Interviewer: An aspartate sits on a strand of this target, with a lysine and an arginine from a 70-residue minibinder converging on it. The target is the FDX-ACB domain of the phenylalanine--tRNA ligase beta subunit from Lactobacillus johnsonii.

Target sequence: PKFPAIERDLSLLVPNDVTNAQIEAQIKLNGGKYLYDIRVIDVYAGSQIESGHKSISYSLTFLNEKDTLTDEVVATAMEKIEADLKESLKIKVR

Starting binder: DVDFDEAKELMREIVEKFVRENRGLSKADLRRELRKFKAELIKSFKREFPKVSDNLIPDIADAVVLRYIR

This is the structural model for those sequences.
Amino acid sequence: PKFPAIERDLSLLVPNDVTNAQIEAQIKLNGGKYLYDIRVIDVYAGSQIESGHKSISYSLTFLNEKDTLTDEVVATAMEKIEADLKESLKIKVR
Amino acid sequence: DVDFDEAKELMREIVEKFVRENRGLSKADLRRELRKFKAELIKSFKREFPKVSDNLIPDIADAVVLRYIR
């Protein structure tokens, strides 16, 4: 790419009945035009995690093909993503 | 959770072997074959690991497989 990408991590506490596919769909819906890629890093489950939940980690890549992104633009996108995940899927951001 | 961790580690090993054995494919062909393999793995792992919640198996498969499709 012509301009540098910005990567941000997202660590989520997720109800068991919510899948990665549902989460990626909401992230794509709310990540804005600069959201270039969503990568699931890992899934964790077990007694160390709140009952009825799992933990899923993501790496989100933001890219503007026409100009350099600022941290502020990416932070705004991340806030929208996190707010939607909390409201729509009952996810807690860690 | 012993069963969850076992399922995840086994799937990692199986997928790594599959990718290694198919490294001669084009990126497009590998991507297509991995998506098919992922669907097969989900079906077999739900059967072989009944104590792992059915919703977790697809999530494991996404975490293990999709890193190779980019």
């Amino acid at each position: 790419p012509k301009f540098p990408a910005i990567e941000r991590d997202l660590s989520l506490l997720v109800p068991n009945d919510v899948t990665n596919a549902q989460i990626e769909a909401q992230i794509k819906l709310n990540g804005g035009k600069y959201l270039y890629d969503i990568r699931v890093i890992d899934v964790y489950a077990g007694s160390q995690i709140e009952s009825g939940h799992k933990s899923i980690s993501y790496s989100l890549t933001f890219l503007n093909e026409k100009d350099t992104l600022t941290d502020e633009v990416v932070a705004t996108a991340m806030e929208k993503i996190e707010a939607d995940l909390k409201e729509s899927l009952k996810i807690k951001v860690r | 959770d012993v069963d969850f961790d076992e399922a995840k580690e086994l799937m990692r090993e199986i997928v790594e072997k599959f990718v290694r054995e198919n490294r001669g494919l084009s990126k497009a062909d590998l991507r297509r074959e991995l998506r098919k393999f992922k669907a097969e793995l989900i079906k077999s792992f739900k059967r072989e690991f009944p104590k792992v919640s059915d919703n977790l198996i697809p999530d494991i498969a996404d975490a293990v497989v999709l890193r190779y499709i980019r």

What surrounds that aspartate?

Designer: Every structure and binding outcome here comes from prediction, and none is measured. The aspartate is target Asp42, paired with Lys8 and Arg12 on the binder's first helix. The binder's third helix lies against the same strand and also reaches target Asn20 and Lys54.

Interviewer: In the first helix, binder Phe4 rests against target Val43, Tyr44 and Ala45. Does F4V weaken the interaction?

Designer: No, the predicted interaction is essentially unaffected. Valine keeps only the Ala45 contact, and binder Arg70 loses a hydrogen bond to the backbone of target Ile38. The ring seems dispensable, but the starting design remains the running best.

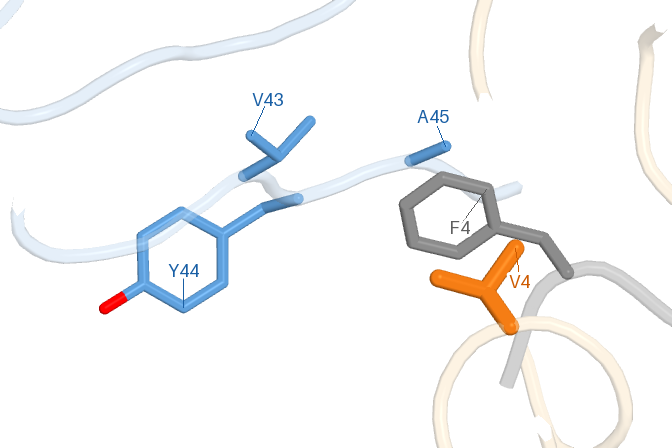
F4V beside target Val43, Tyr44 and Ala45, with the old side chain gray, the new one orange and target residues blue. In every panel, a dashed line is a polar contact in that particular model; some don't hold up in repeat predictions, and the text doesn't count them.

Interviewer: Binder Asp59, in the third helix, touches target Thr19, Asn20 and Val43, hydrogen-bonds to the Asn20 backbone and forms a salt bridge with target Lys54. What happens to binding with D59R?

Designer: Predicted binding drops sharply, and the mutant has no reliable placement on the target. Arginine probably fails because it brings a long, positive side chain toward Lys54 and cannot accept the backbone hydrogen bond.

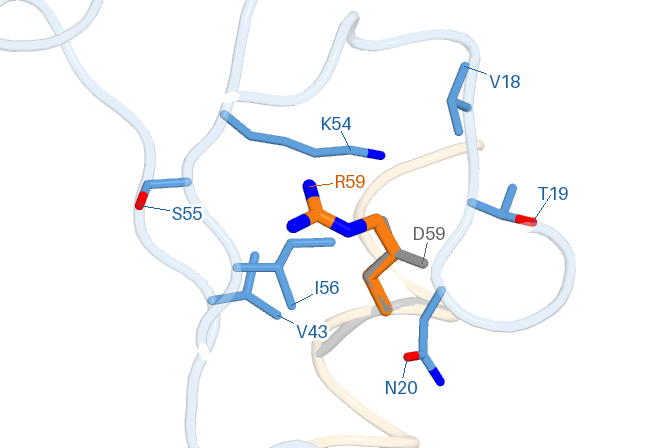
D59R laid onto the earlier design's pose, near target Thr19, Asn20, Val43 and Lys54.

Interviewer: Further along that helix, binder Arg67 hydrogen-bonds to the backbone of target Ile41. Which binds more tightly, R67L or the running best?

Designer: The running best, by a wide predicted margin. No convincing complex emerges for the mutant. Leucine removes the hydrogen bond, the positive charge and some reach all at once, so the bond alone may not be the cause.

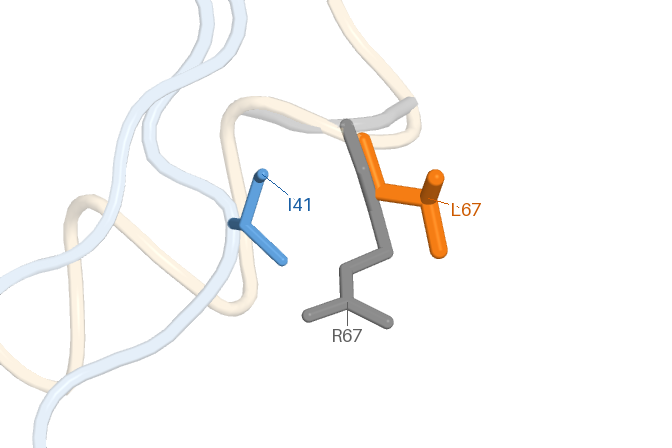
R67L beside target Ile41.

Interviewer: Binder Ala63, a turn earlier, lies against target Asp42. Does A63F make the binder less effective?

Designer: No, it is predicted to be about equally effective. Phenylalanine covers target Val40, Ile41 and Asp42, and binder Asn55 gains contact with target Asn16. However, binder Asp59 stops packing against target Asn20, and binder Arg67 loses its backbone bond. Gains and losses may cancel, and alanine stays.

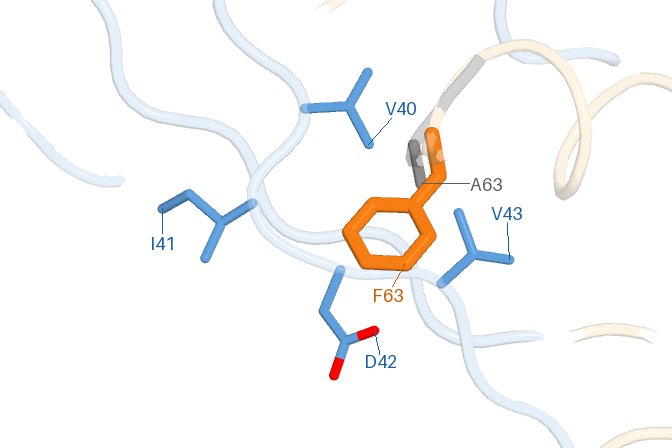
A63F against target Val40, Ile41, Asp42 and Val43.

Interviewer: Does A63Q, replacing that same alanine beside target Asp42, leave binding better or worse?

Designer: Far worse in the prediction, with no dependable binding arrangement. Since phenylalanine fits, size is an unlikely explanation. More plausibly, a polar amide is costly to bury against this stretch of strand.

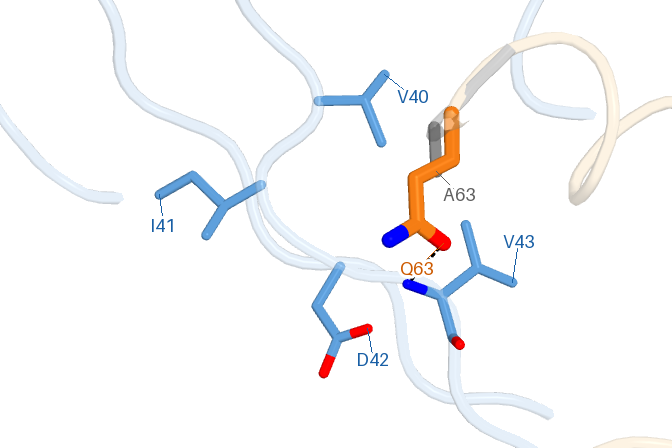
A63Q against target Val40, Ile41, Asp42 and Val43.

Interviewer: Binder Lys8 makes a salt bridge with target Asp42 and a hydrogen bond to the backbone of target Val43. What is the expected outcome of K8Q?

Designer: Likely much impaired relative to the running best. The mutant cannot be placed with confidence. Glutamine can donate hydrogen bonds but is shorter and neutral, which suggests that lysine's charge or reach matters.

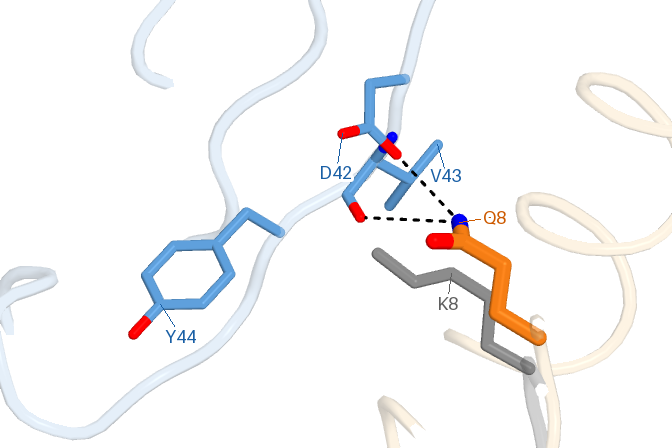
K8Q beside target Asp42, Val43 and Tyr44.

Interviewer: Binder Asn55, early in the third helix, only grazes target Asn16, Asp17 and Lys54. Does N55D weaken the interaction?

Designer: Yes, the modelled interaction weakens greatly, leaving the binder's position uncertain. The side chain's shape hardly changes, so the new negative charge is the suspect, perhaps through repulsion from target Asp17.

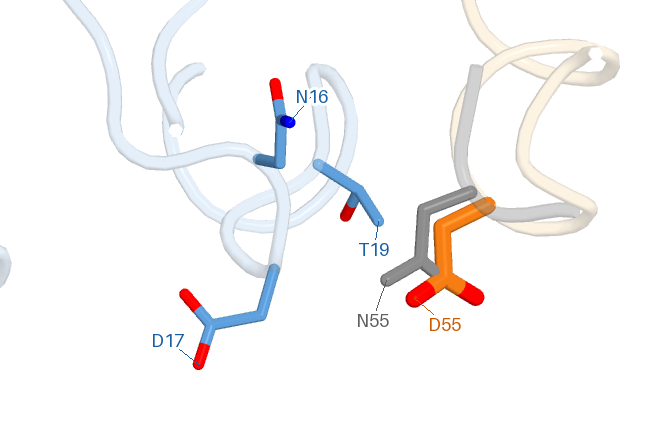
N55D laid onto the earlier design's pose, near target Asn16, Asp17 and Thr19.

Interviewer: Suppose D59E lengthens the binder aspartate that links target Lys54 and the Asn20 backbone. What happens to binding?

Designer: Computed binding falls steeply, and no trustworthy pose appears. The charge is preserved, so this site apparently needs precise geometry too. One extra methylene may keep the carboxylate from serving both partners.

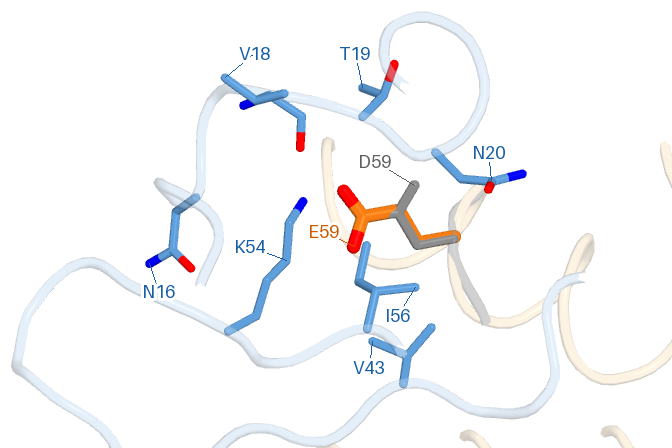
D59E laid onto the earlier design's pose, near target Thr19, Asn20, Val43 and Lys54.

Interviewer: Back at binder Ala63, with its contact to target Asp42, compare A63L with the running best. Which binds more tightly?

Designer: The A63L mutant is predicted to, and it becomes the running best. Leucine nestles against target Val40, Asp42 and Val43, probably filling the space by the two valines with suitably nonpolar bulk. Binder Arg67 loses its bond to target Ile41, so that bond looks inessential, and the contacts leave the R67L result unexplained.

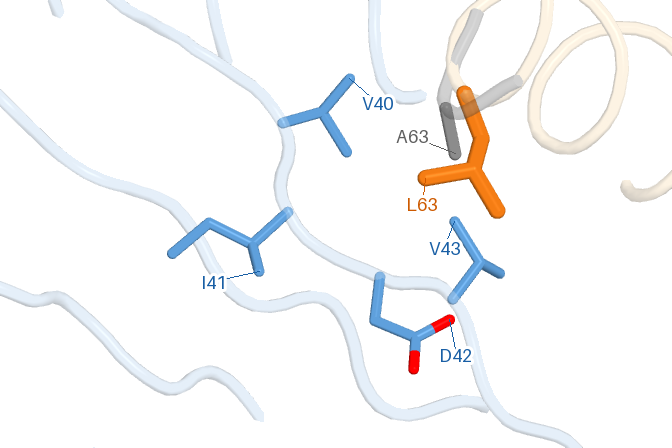
A63L against target Val40, Ile41, Asp42 and Val43.

Interviewer: Binder Arg47, in the second helix, has no lasting contact with the target. Does R47K render the binder less effective?

Designer: No, equally effective by prediction. Lysine also stays clear of the target and preserves the charge, so there is probably little to disturb. Arginine stays.

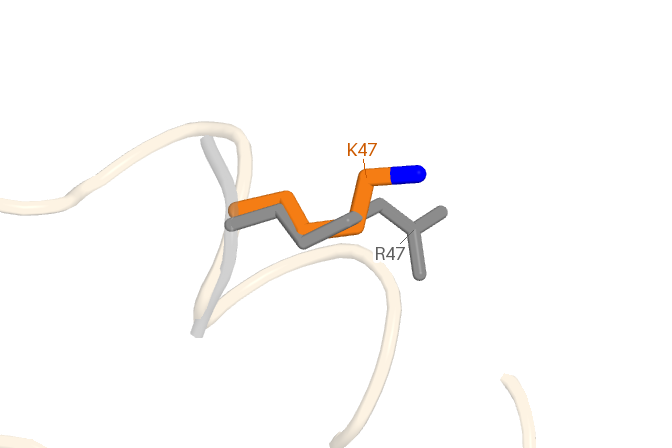
R47K, with no target residue close enough to draw.

Interviewer: Binder Ser53, in the loop before the third helix, also lacks a steady target partner. Is binding better or worse with S53R?

Designer: Predicted binding is worse. Arginine lies against target Asn16 and hydrogen-bonds to it, while binder Asp59 loses touch with target Thr19. The new contact may come at a cost to the fit nearby, though the contacts alone don't settle it.

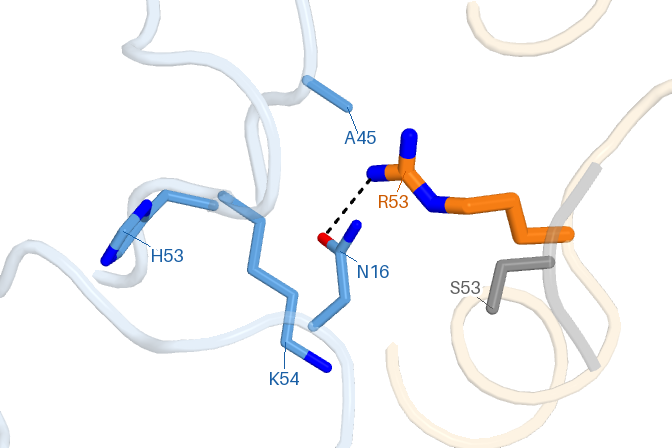
S53R near target Asn16, Ala45, His53 and Lys54.

Interviewer: Binder Asp62, in the third helix, both touches and hydrogen-bonds to target Asn20. What should we expect from D62I?

Designer: Binding is expected to be severely impaired. Isoleucine still touches Asn20 but cannot make the hydrogen bond. Binder Asp59 also loses its bond to that residue's backbone and its contact with target Thr19. New packing, of binder Asn55 on target Asn16 and binder Asp59 on target Lys54, apparently cannot replace this polar network.

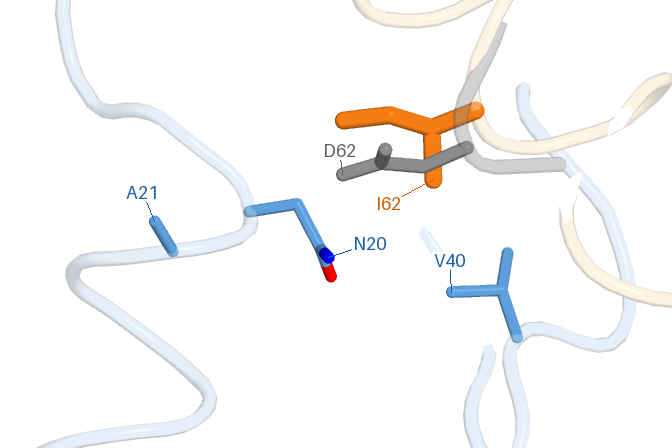
D62I beside target Asn20, Ala21 and Val40.

Interviewer: Binder Leu63 now sits against target Val40, Asp42 and Val43. Does L63W weaken the interaction?

Designer: Yes, it weakens the predicted interaction. Tryptophan keeps the first two contacts and adds a hydrogen bond to the backbone of target Ile41, but gives up Val43. Its broad, rigid ring probably matches this surface less well than leucine does.

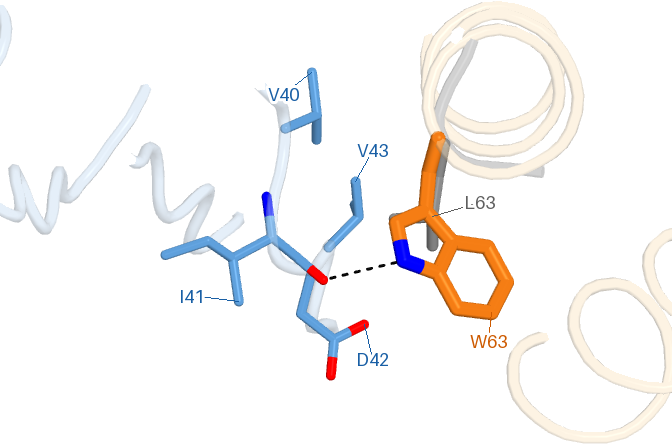
L63W against target Val40, Ile41, Asp42 and Val43.

Interviewer: Binder Leu10, in the first helix, makes no consistent target contact. If L10R goes in, what happens to binding?

Designer: Modelled binding stays put. Arginine finds no partner on the target either, presumably because the position lies outside the interface. The running best keeps leucine.

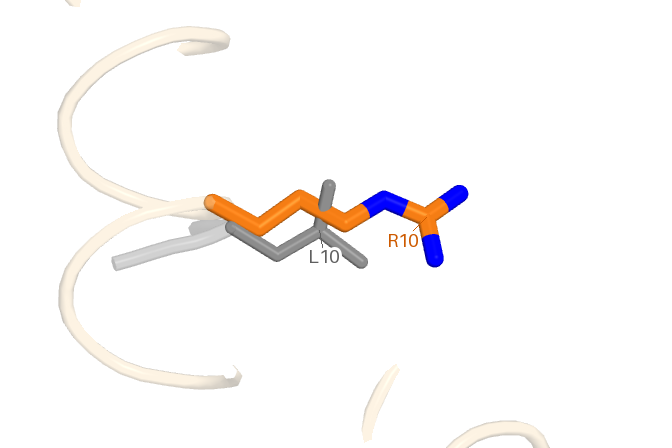
L10R, with no target residue near enough to show.

Interviewer: K8Y replaces the binder lysine that holds target Asp42 and the Val43 backbone. Which binds more tightly, the mutant or the running best?

Designer: The prediction strongly favors the running best, and the mutant has no well-defined bound position. Tyrosine offers a ring and a hydroxyl, but neither seems to substitute for the salt bridge.

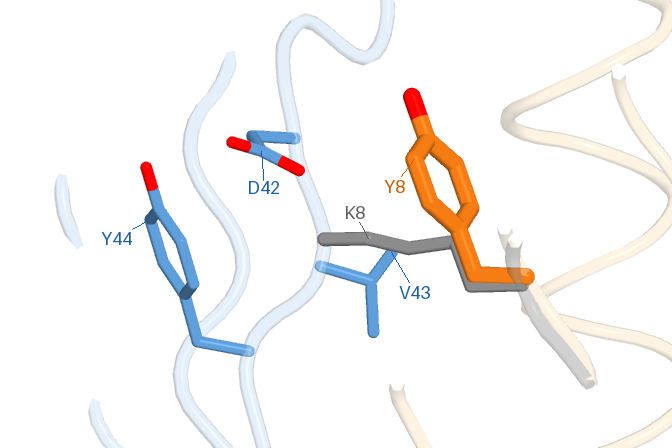
K8Y laid onto the earlier design's pose, near target Asp42, Val43 and Tyr44.

Interviewer: Binder Pro58, in the third helix, has no steady hold on the target. Does P58A make the binder less effective?

Designer: No, it is predicted to be more effective, and P58A+A63L becomes the running best. Alanine makes no steady contact itself. Instead, binder Asn55 hydrogen-bonds to the backbone of target Asn16 and takes over contact with target Thr19 from binder Asp59, while binder Leu56 reaches target Ala45. Removing proline's backbone constraint may let this end of the helix settle more snugly.

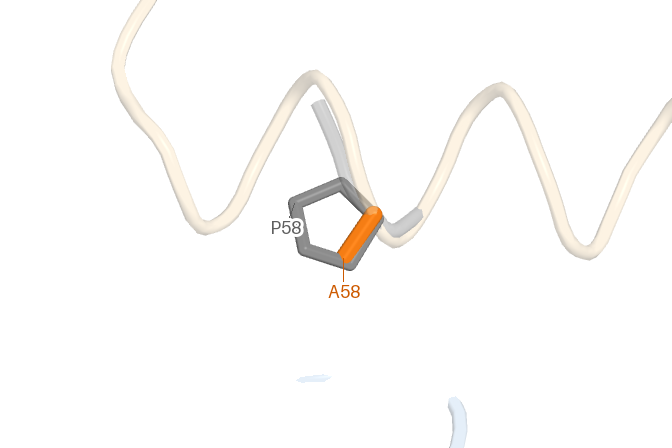
P58A, with no target residue within drawing range.

Interviewer: Binder Asp1, at the chain's tip, just brushes target Ala45 and Gly46. Does D1S leave binding better or worse?

Designer: Neither; computed binding looks about equal. Serine's backbone hydrogen-bonds to that of Ala45, but a bond at a presumably mobile end may add little. The mutation is not carried forward.

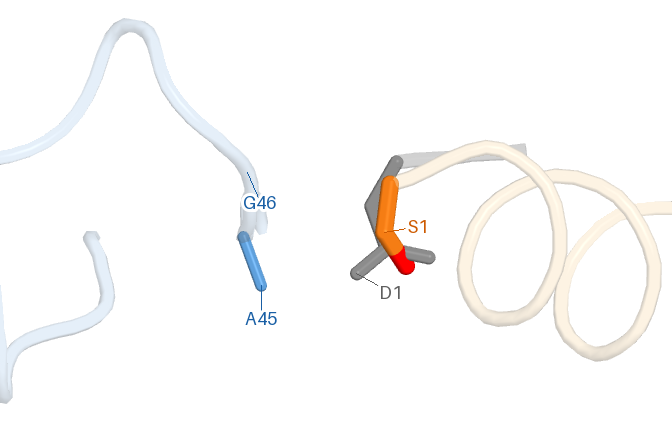
D1S beside target Ala45 and Gly46.

Interviewer: Binder Phe37, in the second helix, has no regular contact with the target. What is the expected outcome of F37L?

Designer: Likely comparable to the running best. Leucine does not engage the target either, and the binder seems to tolerate a smaller hydrophobic side chain there. Phenylalanine stays.

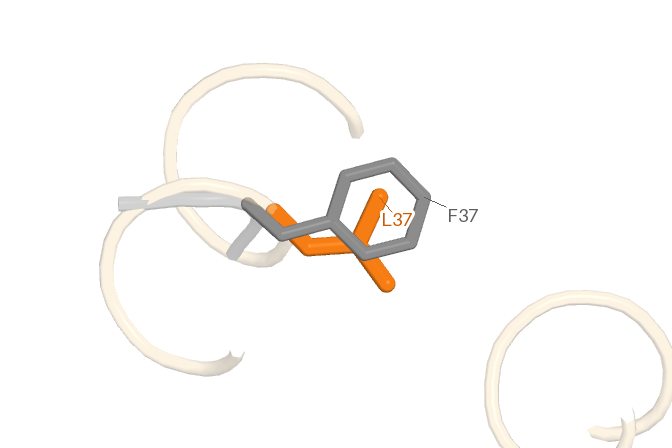
F37L, with no target residue close enough to appear.

Interviewer: Take binder Lys8 again, bonded to target Asp42 and the Val43 backbone. Does K8H weaken the interaction?

Designer: Yes, the predicted loss is large. Histidine holds no steady target contact, and binder Leu56 parts from target Lys54. Like glutamine and tyrosine, histidine is mostly uncharged at neutral pH, so all three results point to a need for a positive charge on a long, flexible arm.

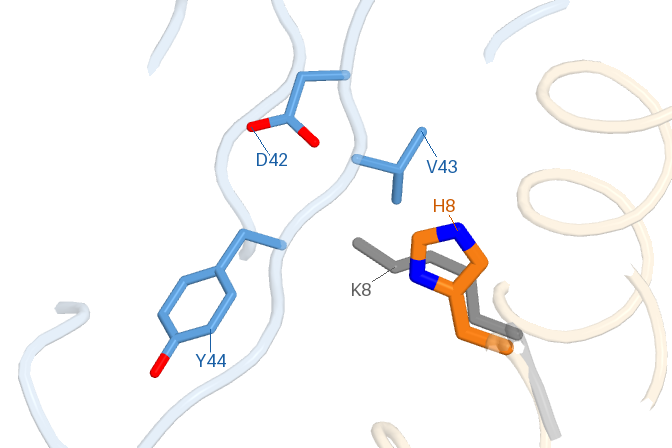
K8H beside target Asp42, Val43 and Tyr44.

Interviewer: Which design comes out best overall?

Designer: P58A+A63L, which is predicted to bind far better than the start and has a confidently modelled interface.

Its sequence: DVDFDEAKELMREIVEKFVRENRGLSKADLRRELRKFKAELIKSFKREFPKVSDNLIADIADLVVLRYIR

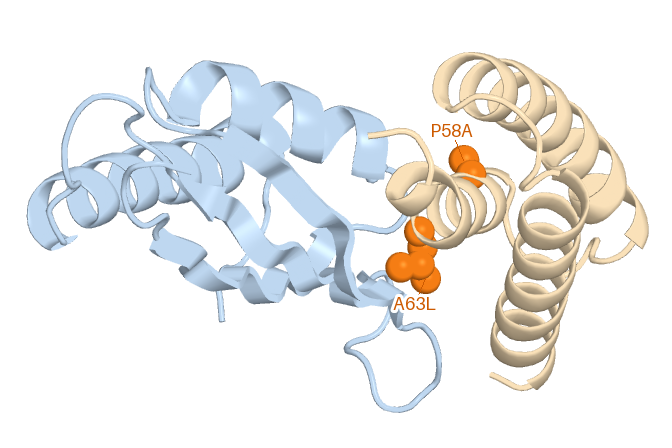
The whole final complex, with the target pale blue, the binder pale orange and the P58A+A63L side chains as orange spheres.

Interviewer: So what does this target want from a binder?

Designer: The predictions favor closely fitted polar contacts around a small nonpolar patch. They call for lysine at binder position 8, facing target Asp42 and the Val43 backbone; a short aspartate at 59, between target Lys54 and the Asn20 backbone; and a hydrogen-bonding side chain such as aspartate at 62, facing target Asn20. At 63, leucine suits target Val40 and Val43 best among the residues tried.

They also favor alanine over proline at binder position 58, a neutral asparagine at 55, and keeping arginine at 67, though its role is unclear. Binder Phe4 and Leu56 add packing, with valine tolerated at 4. Binder Arg70 ends up holding target Glu24 and the Ile38 backbone, but positions 56 and 70 are untested.

The changes to avoid, going by predicted binding, are removing the charge at 8, lengthening or reversing the acid at 59, adding an acid at 55, putting arginine at 53, making 62 or 67 hydrophobic, and placing glutamine or tryptophan at 63.